# A two-helix grip on a bacterial nucleotide triphosphatase

Our target is a probable inosine/xanthosine triphosphatase from bacteria. The surface we cover is a helical stretch with exposed leucines, flanked by loops rich in charged side chains. An 89-residue minibinder lays two helices across it. Every structure and every verdict on binding here comes from computation, not experiment.

The target: MITIVVGSTNPVKIKAVRRAFEQYFKTVKVSGKETESDVSCQPKSSAESFTGALNRAKSALLLQNADFGVGIEGGIEQHKFGVFTCGWVVIVDRKDTVGVGTSARMLVPEKIWLEIKKKKTELGAVLERITGEKNIKRKGGMFGLFTKNKVTREDAYFQGVVFALAKFINTQYYQDDLKLIGQTSQV

The starting binder: SEEEVKEQVIRLLKWLAELIRSIAKAAKNKSFNKEELKQWKRTLKQIKSVIKSIMEEHPKSKNVKELKKIMEMAKRAERELEELEKKLQ

Predicted complex (target, then binder):
Amino acid sequence: MITIVVGSTNPVKIKAVRRAFEQYFKTVKVSGKETESDVSCQPKSSAESFTGALNRAKSALLLQNADFGVGIEGGIEQHKFGVFTCGWVVIVDRKDTVGVGTSARMLVPEKIWLEIKKKKTELGAVLERITGEKNIKRKGGMFGLFTKNKVTREDAYFQGVVFALAKFINTQYYQDDLKLIGQTSQV
Amino acid sequence: SEEEVKEQVIRLLKWLAELIRSIAKAAKNKSFNKEELKQWKRTLKQIKSVIKSIMEEHPKSKNVKELKKIMEMAKRAERELEELEKKLQ
């Protein structure tokens, strides 16, 4: 039996992690452990989203005995051609191997991005206000809402977890990556 | 168990040491920005929170002394970051 602790109690994240690990392991036990919340900031860069996910994964595995710790952060990525929402996933095992994956990106409407910047609020809060839908973070999220559930937040996180697992199921191809993943650097 | 807490101490120390080394390398090379400082501060805050949670869950562990030492290391690293932040001004 493989044990996984997710650095969140959010049921969407827990379900996505369970789905992904079940693709590769017959028997899994997935639990959530709330890590210290980021009370102020919507992650607005890949570096911020990655750091949040990494810290949640490490904290969860430190606080609860398991084979894997998993962190998931939803965030914003800014490009010249648009602003995108994306989920970042980090998996850490007890050997300090770090796997990283992301969801596909979806373009954020400019109006919504401007509200996030102007009011310094998170994406979920803006969506709830504009659409009238409640509990978006615990449902389909922006992915589900804006795709009419063709791709939900759970689906996006599932994809990110599967990609993060790639390192653990293909260790022979990733043996030298520890220096890049374990370091904070600018290009 | 005491073995569990001992392992937690070892993993915490490794995490903090890697972070301190990254900060020191960036400071020596003068190769960091405000975003990196923000993420280092966030990571140190998380480490301190985890140390507190372990001490609260295991208040009578013989490893509490070592956890307090790791907490002091984290606090010193935070003071170092404050000094680095002044240099970006």
């Amino acid at each position: 039996m493989i044990t996984i602790v997710v650095g969140s109690t959010n049921p969407v994240k827990i379900k996505a992690v369970r789905r992904a690990f079940e693709q590769y392991f017959k028997t899994v036990k997935v639990s959530g452990k709330e890590t210290e919340s980021d009370v102020s900031c919507q992650p607005k860069s890949s570096a911020e989203s990655f750091t949040g996910a990494l810290n949640r994964a490490k904290s969860a595995l430190l606080l609860q005995n398991a084979d894997f710790g998993v962190g998931i952060e939803g965030g914003i990525e800014q490009h010249k051609f648009g602003v995108f929402t994306c989920g970042w996933v980090v998996i850490v095992d007890r050997k300090d191997t770090v796997g990283v994956g992301t969801s596909a990106r979806m373009l954020v409407p400019e109006k919504i991005w401007l509200e996030i910047k102007k009011k310094k609020t998170e994406l979920g809060a803006v969506l709830e206000r504009i659409t009238g839908e409640k509990n978006i973070k615990r449902k389909g999220g922006m992915f589900g809402l804006f795709t009419k559930n063709k791709v939900t937040r759970e689906d996006a996180y599932f994809q990110g977890v599967v990609f993060a697992l790639a390192k653990f199921i293909n260790t022979q191809y990733y043996q030298d990556d520890l220096k890049l993943i374990g370091q904070t650097s600018q290009v | 168990s005491e073995e569990e807490v001992k392992e937690q101490v070892i993993r915490l120390l490794k995490w903090l040491a890697e972070l301190i080394r990254s900060i020191a390398k960036a400071a020596k090379n003068k190769s960091f920005n405000k975003e990196e400082l923000k993420q280092w501060k966030r990571t140190l805050k998380q480490i301190k929170s985890v140390i507190k949670s372990i001490m609260e869950e295991h208040p009578k562990s013989k490893n509490v002394k070592e956890l307090k030492k790791i907490m002091e290391m984290a606090k010193r690293a935070e003071r170092e970051l404050e000094e680095l932040e002044k240099k970006l001004q």

At the outset, the binder's first helix sets Leu12 and Trp15 against target Leu62 and forms salt bridges to target Lys58, Arg94 and Asp96. Its second helix runs from target Glu48 to Leu63. Each variant is made from the current lead and compared with it, beginning with this design.

## Along both helices

Our first variant, Arg11 to Pro, Arg42 to Lys and Gln46 to Leu, is predicted to be strongly affinity-lowering. The original residues bond to the target: Arg11 to Arg94 and Asp96, Arg42 to Glu48 and Glu73, Gln46 to Ser59. Losing these polar links together may be too much, but no reliable pose emerges to tell us.

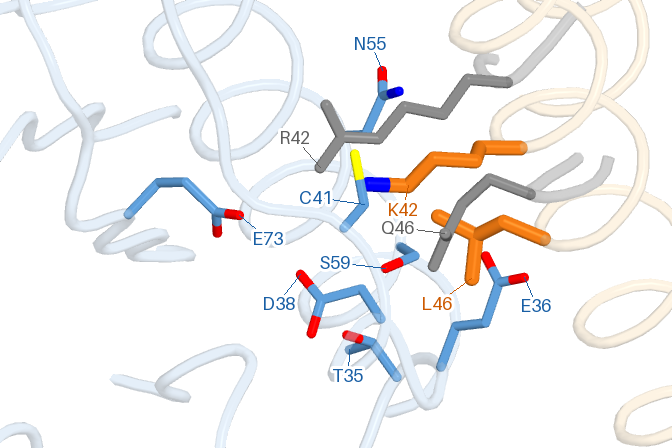
Gln46 to Leu and Arg42 to Lys near target Asn55, Ser59 and Glu73, with old side chains gray, new ones orange and target residues blue. Here and below, any dashes link polar atoms that lie close in one sampled model; the text goes by what most predictions agree on, which may be fewer bonds.

With Glu4 to His and Val50 to Ile, predicted affinity drops sharply. His4 gains a contact with target Asn65, and Ile50 meets the same target Ser59, Leu62 and Leu63 as valine. However, binder Arg42, Thr43 and Gln46 each lose a contact, so perhaps the extra methyl group displaces the second helix.

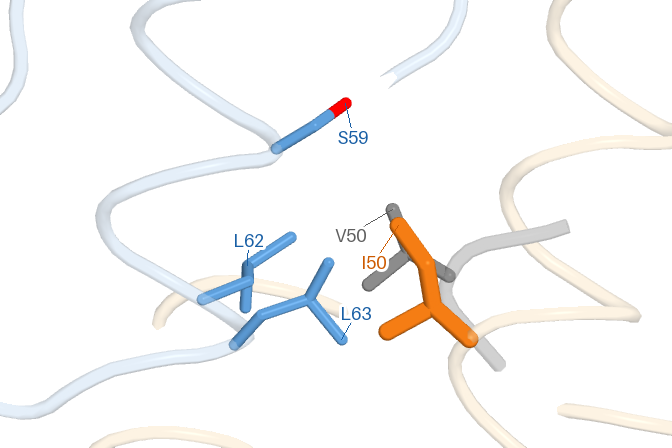
Val50 to Ile beside target Ser59, Leu62 and Leu63.

Leu12 to Ala with Ser49 to Ala likely leaves complex formation about the same in the model. The alanines scarcely reach their old partners, target Leu62 and Glu36. Binder Gln8 now rests on that leucine, possibly compensating.

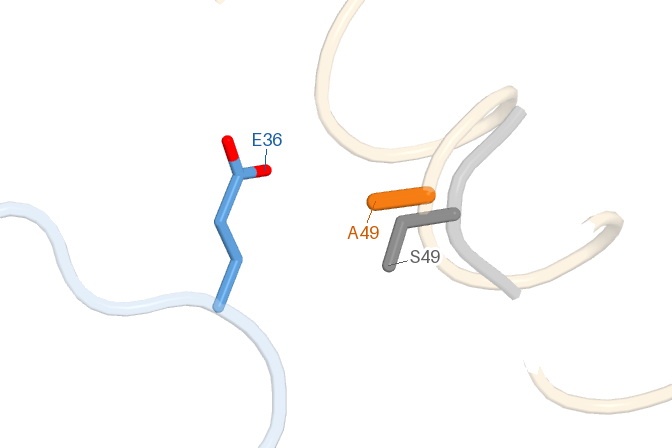
Ser49 to Ala beside target Glu36.

For Glu7 to Phe and Gln39 to Val, the computed outcome is a complex of similar stability. Phe7 trades a salt bridge with target Arg94 for packing against it, while Val39 keeps glutamine's contacts with target Glu48 and Thr51. Both sites seem to accept nonpolar side chains.

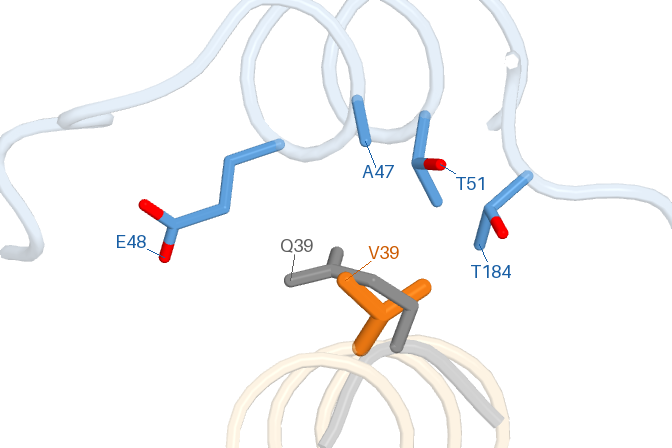
Gln39 to Val near target Ala47, Glu48 and Thr51.

The variant Lys14 to Arg, Glu35 to Asn and Gln46 to Lys is predicted to weaken binding greatly. In the lead, these positions hold target Asp96, Ser45 and Ser59, respectively. The model cannot place the variant confidently, so the cause stays open, although position 46 has now featured in two steep losses.

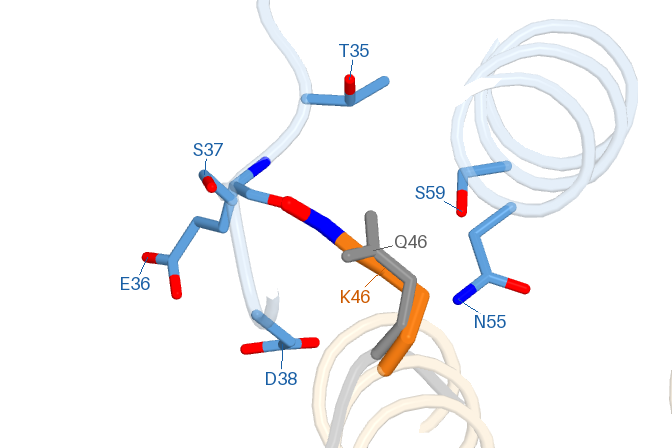
Gln46 to Lys near target Asp38, Asn55 and Ser59.

After binder Glu36 to Arg and Val50 to Ala, expected affinity falls steeply, again without a dependable pose. That glutamate only grazes the target, whereas Val50 sits against target Ser59, Leu62 and Leu63. With both larger and smaller replacements in poor variants, we can suspect that valine's size matters.

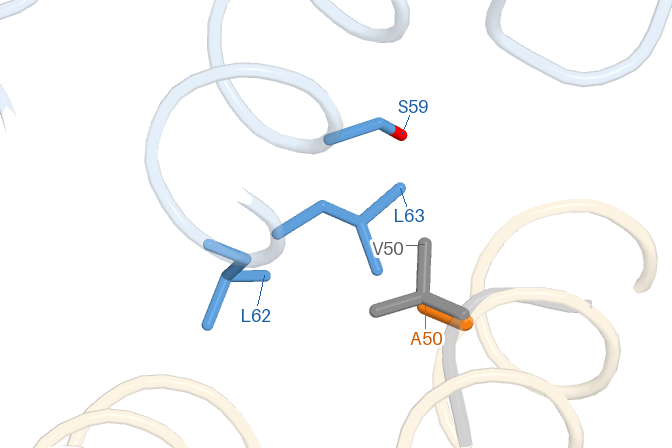
Val50 to Ala, laid onto the earlier pose, beside target Ser59, Leu62 and Leu63.

Arg11 to Pro, Gln39 to Thr and Ser53 to Thr together are predicted to leave complex formation essentially unaffected. Pro11 gives up arginine's polar bonds and lies on target Leu62, Thr39 keeps the existing contacts, and Thr53 settles against target Leu63. Proline usually strains a helix, yet it is tolerated here, so it cannot simply take the blame for our first variant.

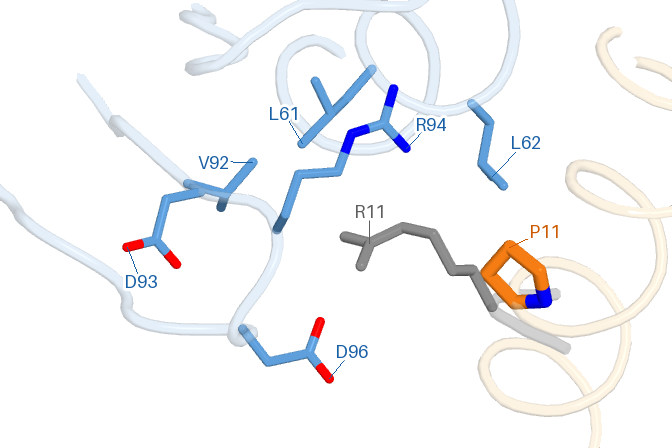
Arg11 to Pro near target Leu62, Arg94 and Asp96.

## Around target Ala47, Glu48 and Thr51

Glu18 to Asp with Gln39 to Leu stabilizes the modelled complex. The shorter Asp18 loses the salt bridge to target Lys58, while Leu39 adds target Ala47 to its contacts with Glu48 and Thr51. Leucine covering the small nonpolar groups there is the plausible gain, though the changes are not separated. Both carry forward into the current lead.

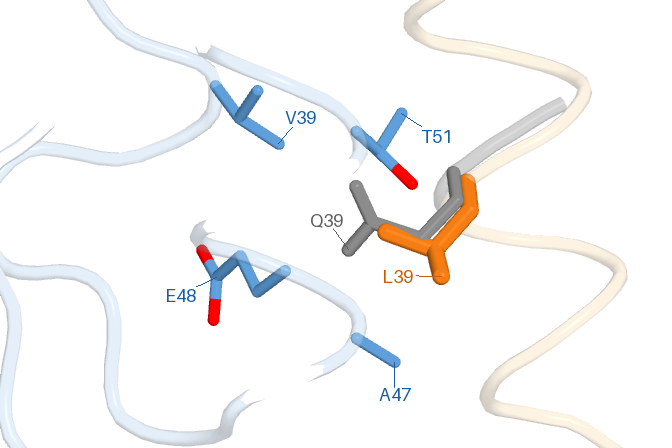
Gln39 to Leu beside target Ala47, Glu48 and Thr51.

Leu12 to Tyr with Leu39 to Ala is predicted to be strongly affinity-lowering, and yields no trustworthy pose. Tyrosine may crowd target Leu62, and alanine probably leaves the patch around target Thr51 uncovered. Either could be responsible.

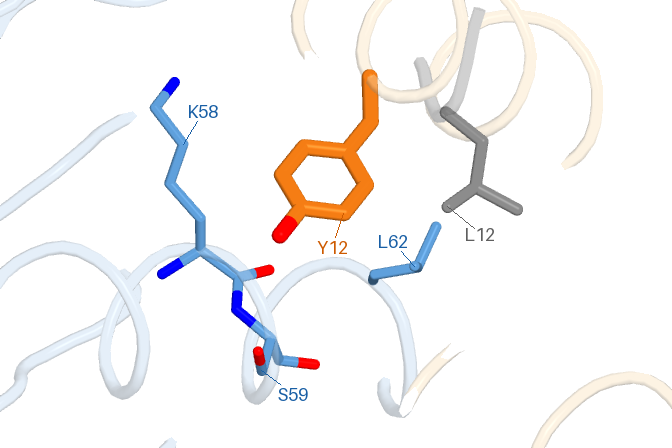
Leu12 to Tyr near target Lys58, Ser59 and Leu62.

Following Trp15 to Gln, Leu39 to Lys and Lys45 to His, computed affinity plunges. Lys45 has no steady target contact, but Trp15 spans target Asn55, Lys58 and Leu62, and Leu39 covers its own patch. Making both polar plausibly removes key packing, though we have no reliable pose to inspect.

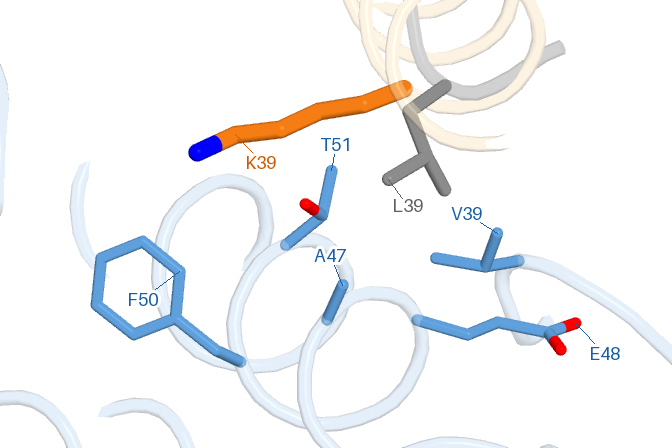
Leu39 to Lys, laid onto the earlier pose, near target Ala47, Glu48 and Thr51.

Leu12 to Ala, Leu39 to Asp and Ser49 to Ala likely disfavor the modelled complex. Asp39 hydrogen-bonds to target Thr51 but no longer covers Ala47 or Glu48. Since the two alanines were tolerated in the starting design, suspicion falls on aspartate, which brings a negative charge toward that target glutamate.

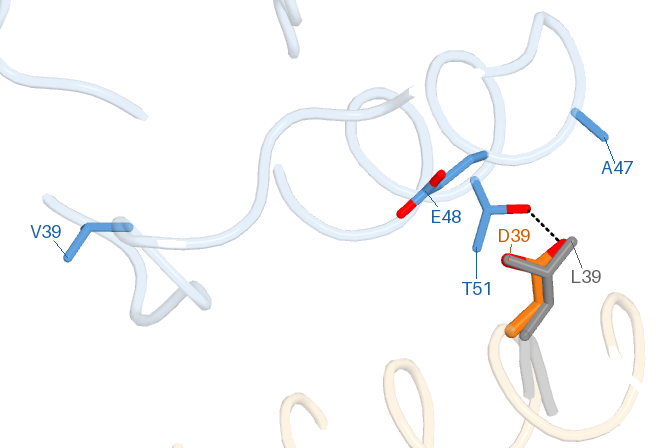
Leu39 to Asp near target Ala47, Glu48 and Thr51.

The predicted outcome of Gln8 to Tyr, Asp18 to Met and Leu39 to Phe is a heavily destabilized complex. Tyrosine replaces a hydrogen-bond partner of the target's Leu62 backbone, while Asp18 has no steady contact to lose. Either new ring might be too bulky, but the pose is too uncertain to say.

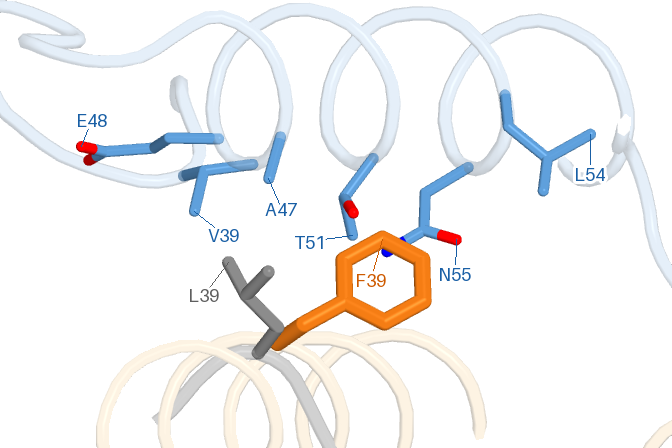
Leu39 to Phe, laid onto the earlier pose, near target Ala47, Glu48, Thr51 and Leu54.

## The acidic loop and the leucine patch

The variant Lys25 to Gln, Arg42 to Ala and Gln46 to Ser is predicted to enhance affinity. Position 25 makes no steady target contact either way. Ala42 keeps arginine's current packing on target Val39 and adds target Asp38. Ser46 gives up target Ser59 and hydrogen-bonds to that same aspartate. Smaller side chains may let the loop come closer, which would also fit the poor variants with leucine or lysine at 46. All three changes join the current lead.

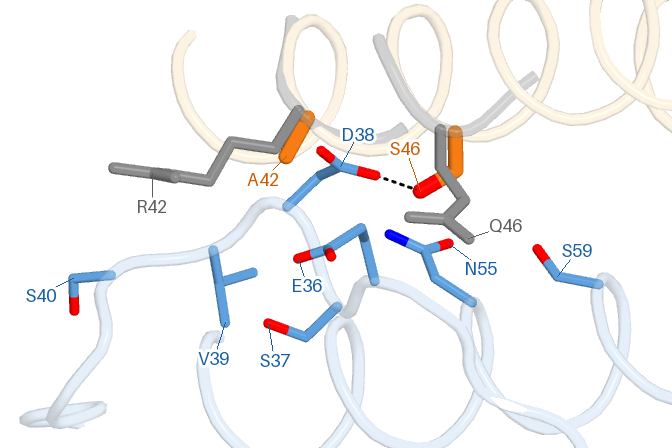
Gln46 to Ser and Arg42 to Ala near target Asp38, Val39, Asn55 and Ser59.

With Arg11 to Phe, Leu39 to Asn and Ile54 to Val, predicted affinity holds roughly steady. In this lead, Arg11 lies on target Leu61 and Leu62, with its charge close to target Arg94. Phe11 removes that repulsion and extends to target Lys58, Val92 and Asp96. Meanwhile, Asn39 retains only target Thr51, and position 54 still just brushes target Leu63. A gain and a loss may be cancelling.

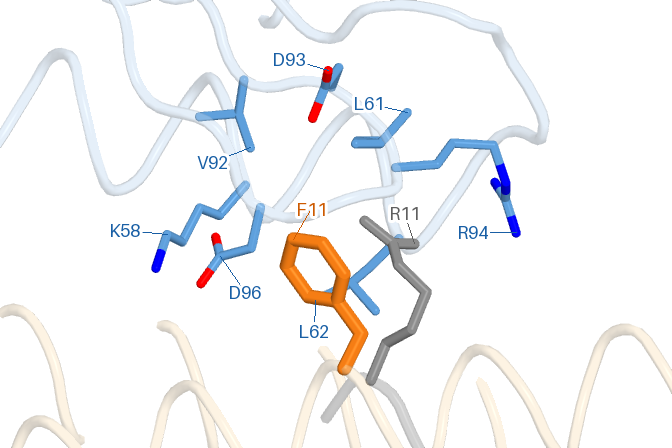
Arg11 to Phe among target Lys58, Leu61, Leu62, Val92 and Asp96.

Glu7 to Phe, Arg11 to Phe and Ser49 to Arg together are predicted to favor complex formation. Phe7 again swaps a salt bridge for packing on target Arg94, which binder Glu4 now pairs with. Phe11 covers target Lys58, Leu61, Leu62 and Asp96, this time with Leu39 retained. Arg49 replaces a serine that by now lacks steady contact, resting on target Glu36 and forming a salt bridge with target Asp38. Each looks chemically suitable, none is isolated, and all carry forward.

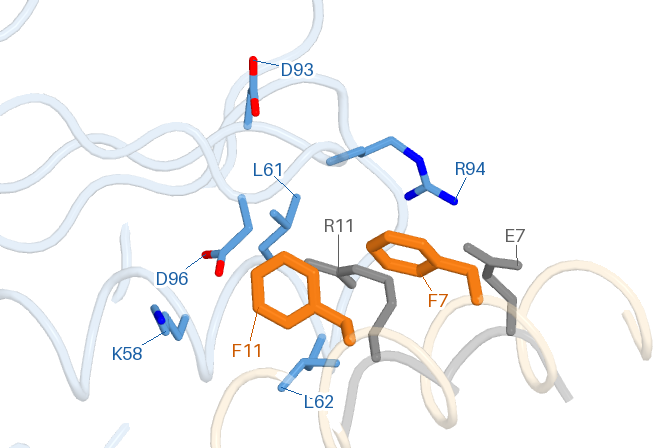
Arg11 to Phe and Glu7 to Phe near target Leu61, Leu62, Arg94 and Asp96.

## What this surface asks for

That last variant is the best overall, with a confidently modelled interface and predicted binding far better than the start.

Its sequence: SEEEVKFQVIFLLKWLADLIRSIAQAAKNKSFNKEELKLWKATLKSIKRVIKSIMEEHPKSKNVKELKKIMEMAKRAERELEELEKKLQ

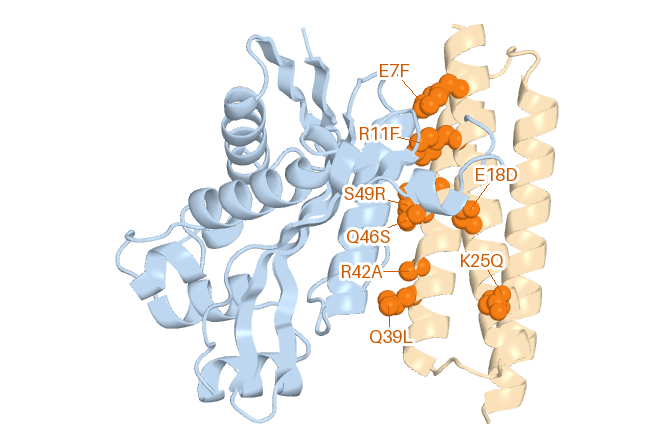
The final complex, with the target pale blue, the binder pale orange and side chains that differ from the start as orange spheres.

The predictions favor nonpolar cover around target Leu62, supplied by binder Phe11, Leu12, Trp15 and Val50, with Gln8 bonding to its backbone. Nearby, binder Phe7 and Glu4 meet target Arg94, and binder Lys14 pairs with target Asp96. On the second helix, they favor leucine at 39 over target Ala47 and Thr51, small residues at 42 and 46, including a serine that can bond to target Asp38, and a positive charge at 49 facing that acidic loop.

They argue against resizing binder Val50, making Trp15 polar, placing leucine or lysine at 46, or putting a charge or a ring at 39. Each warning comes from changes made in combination, so it remains an inference.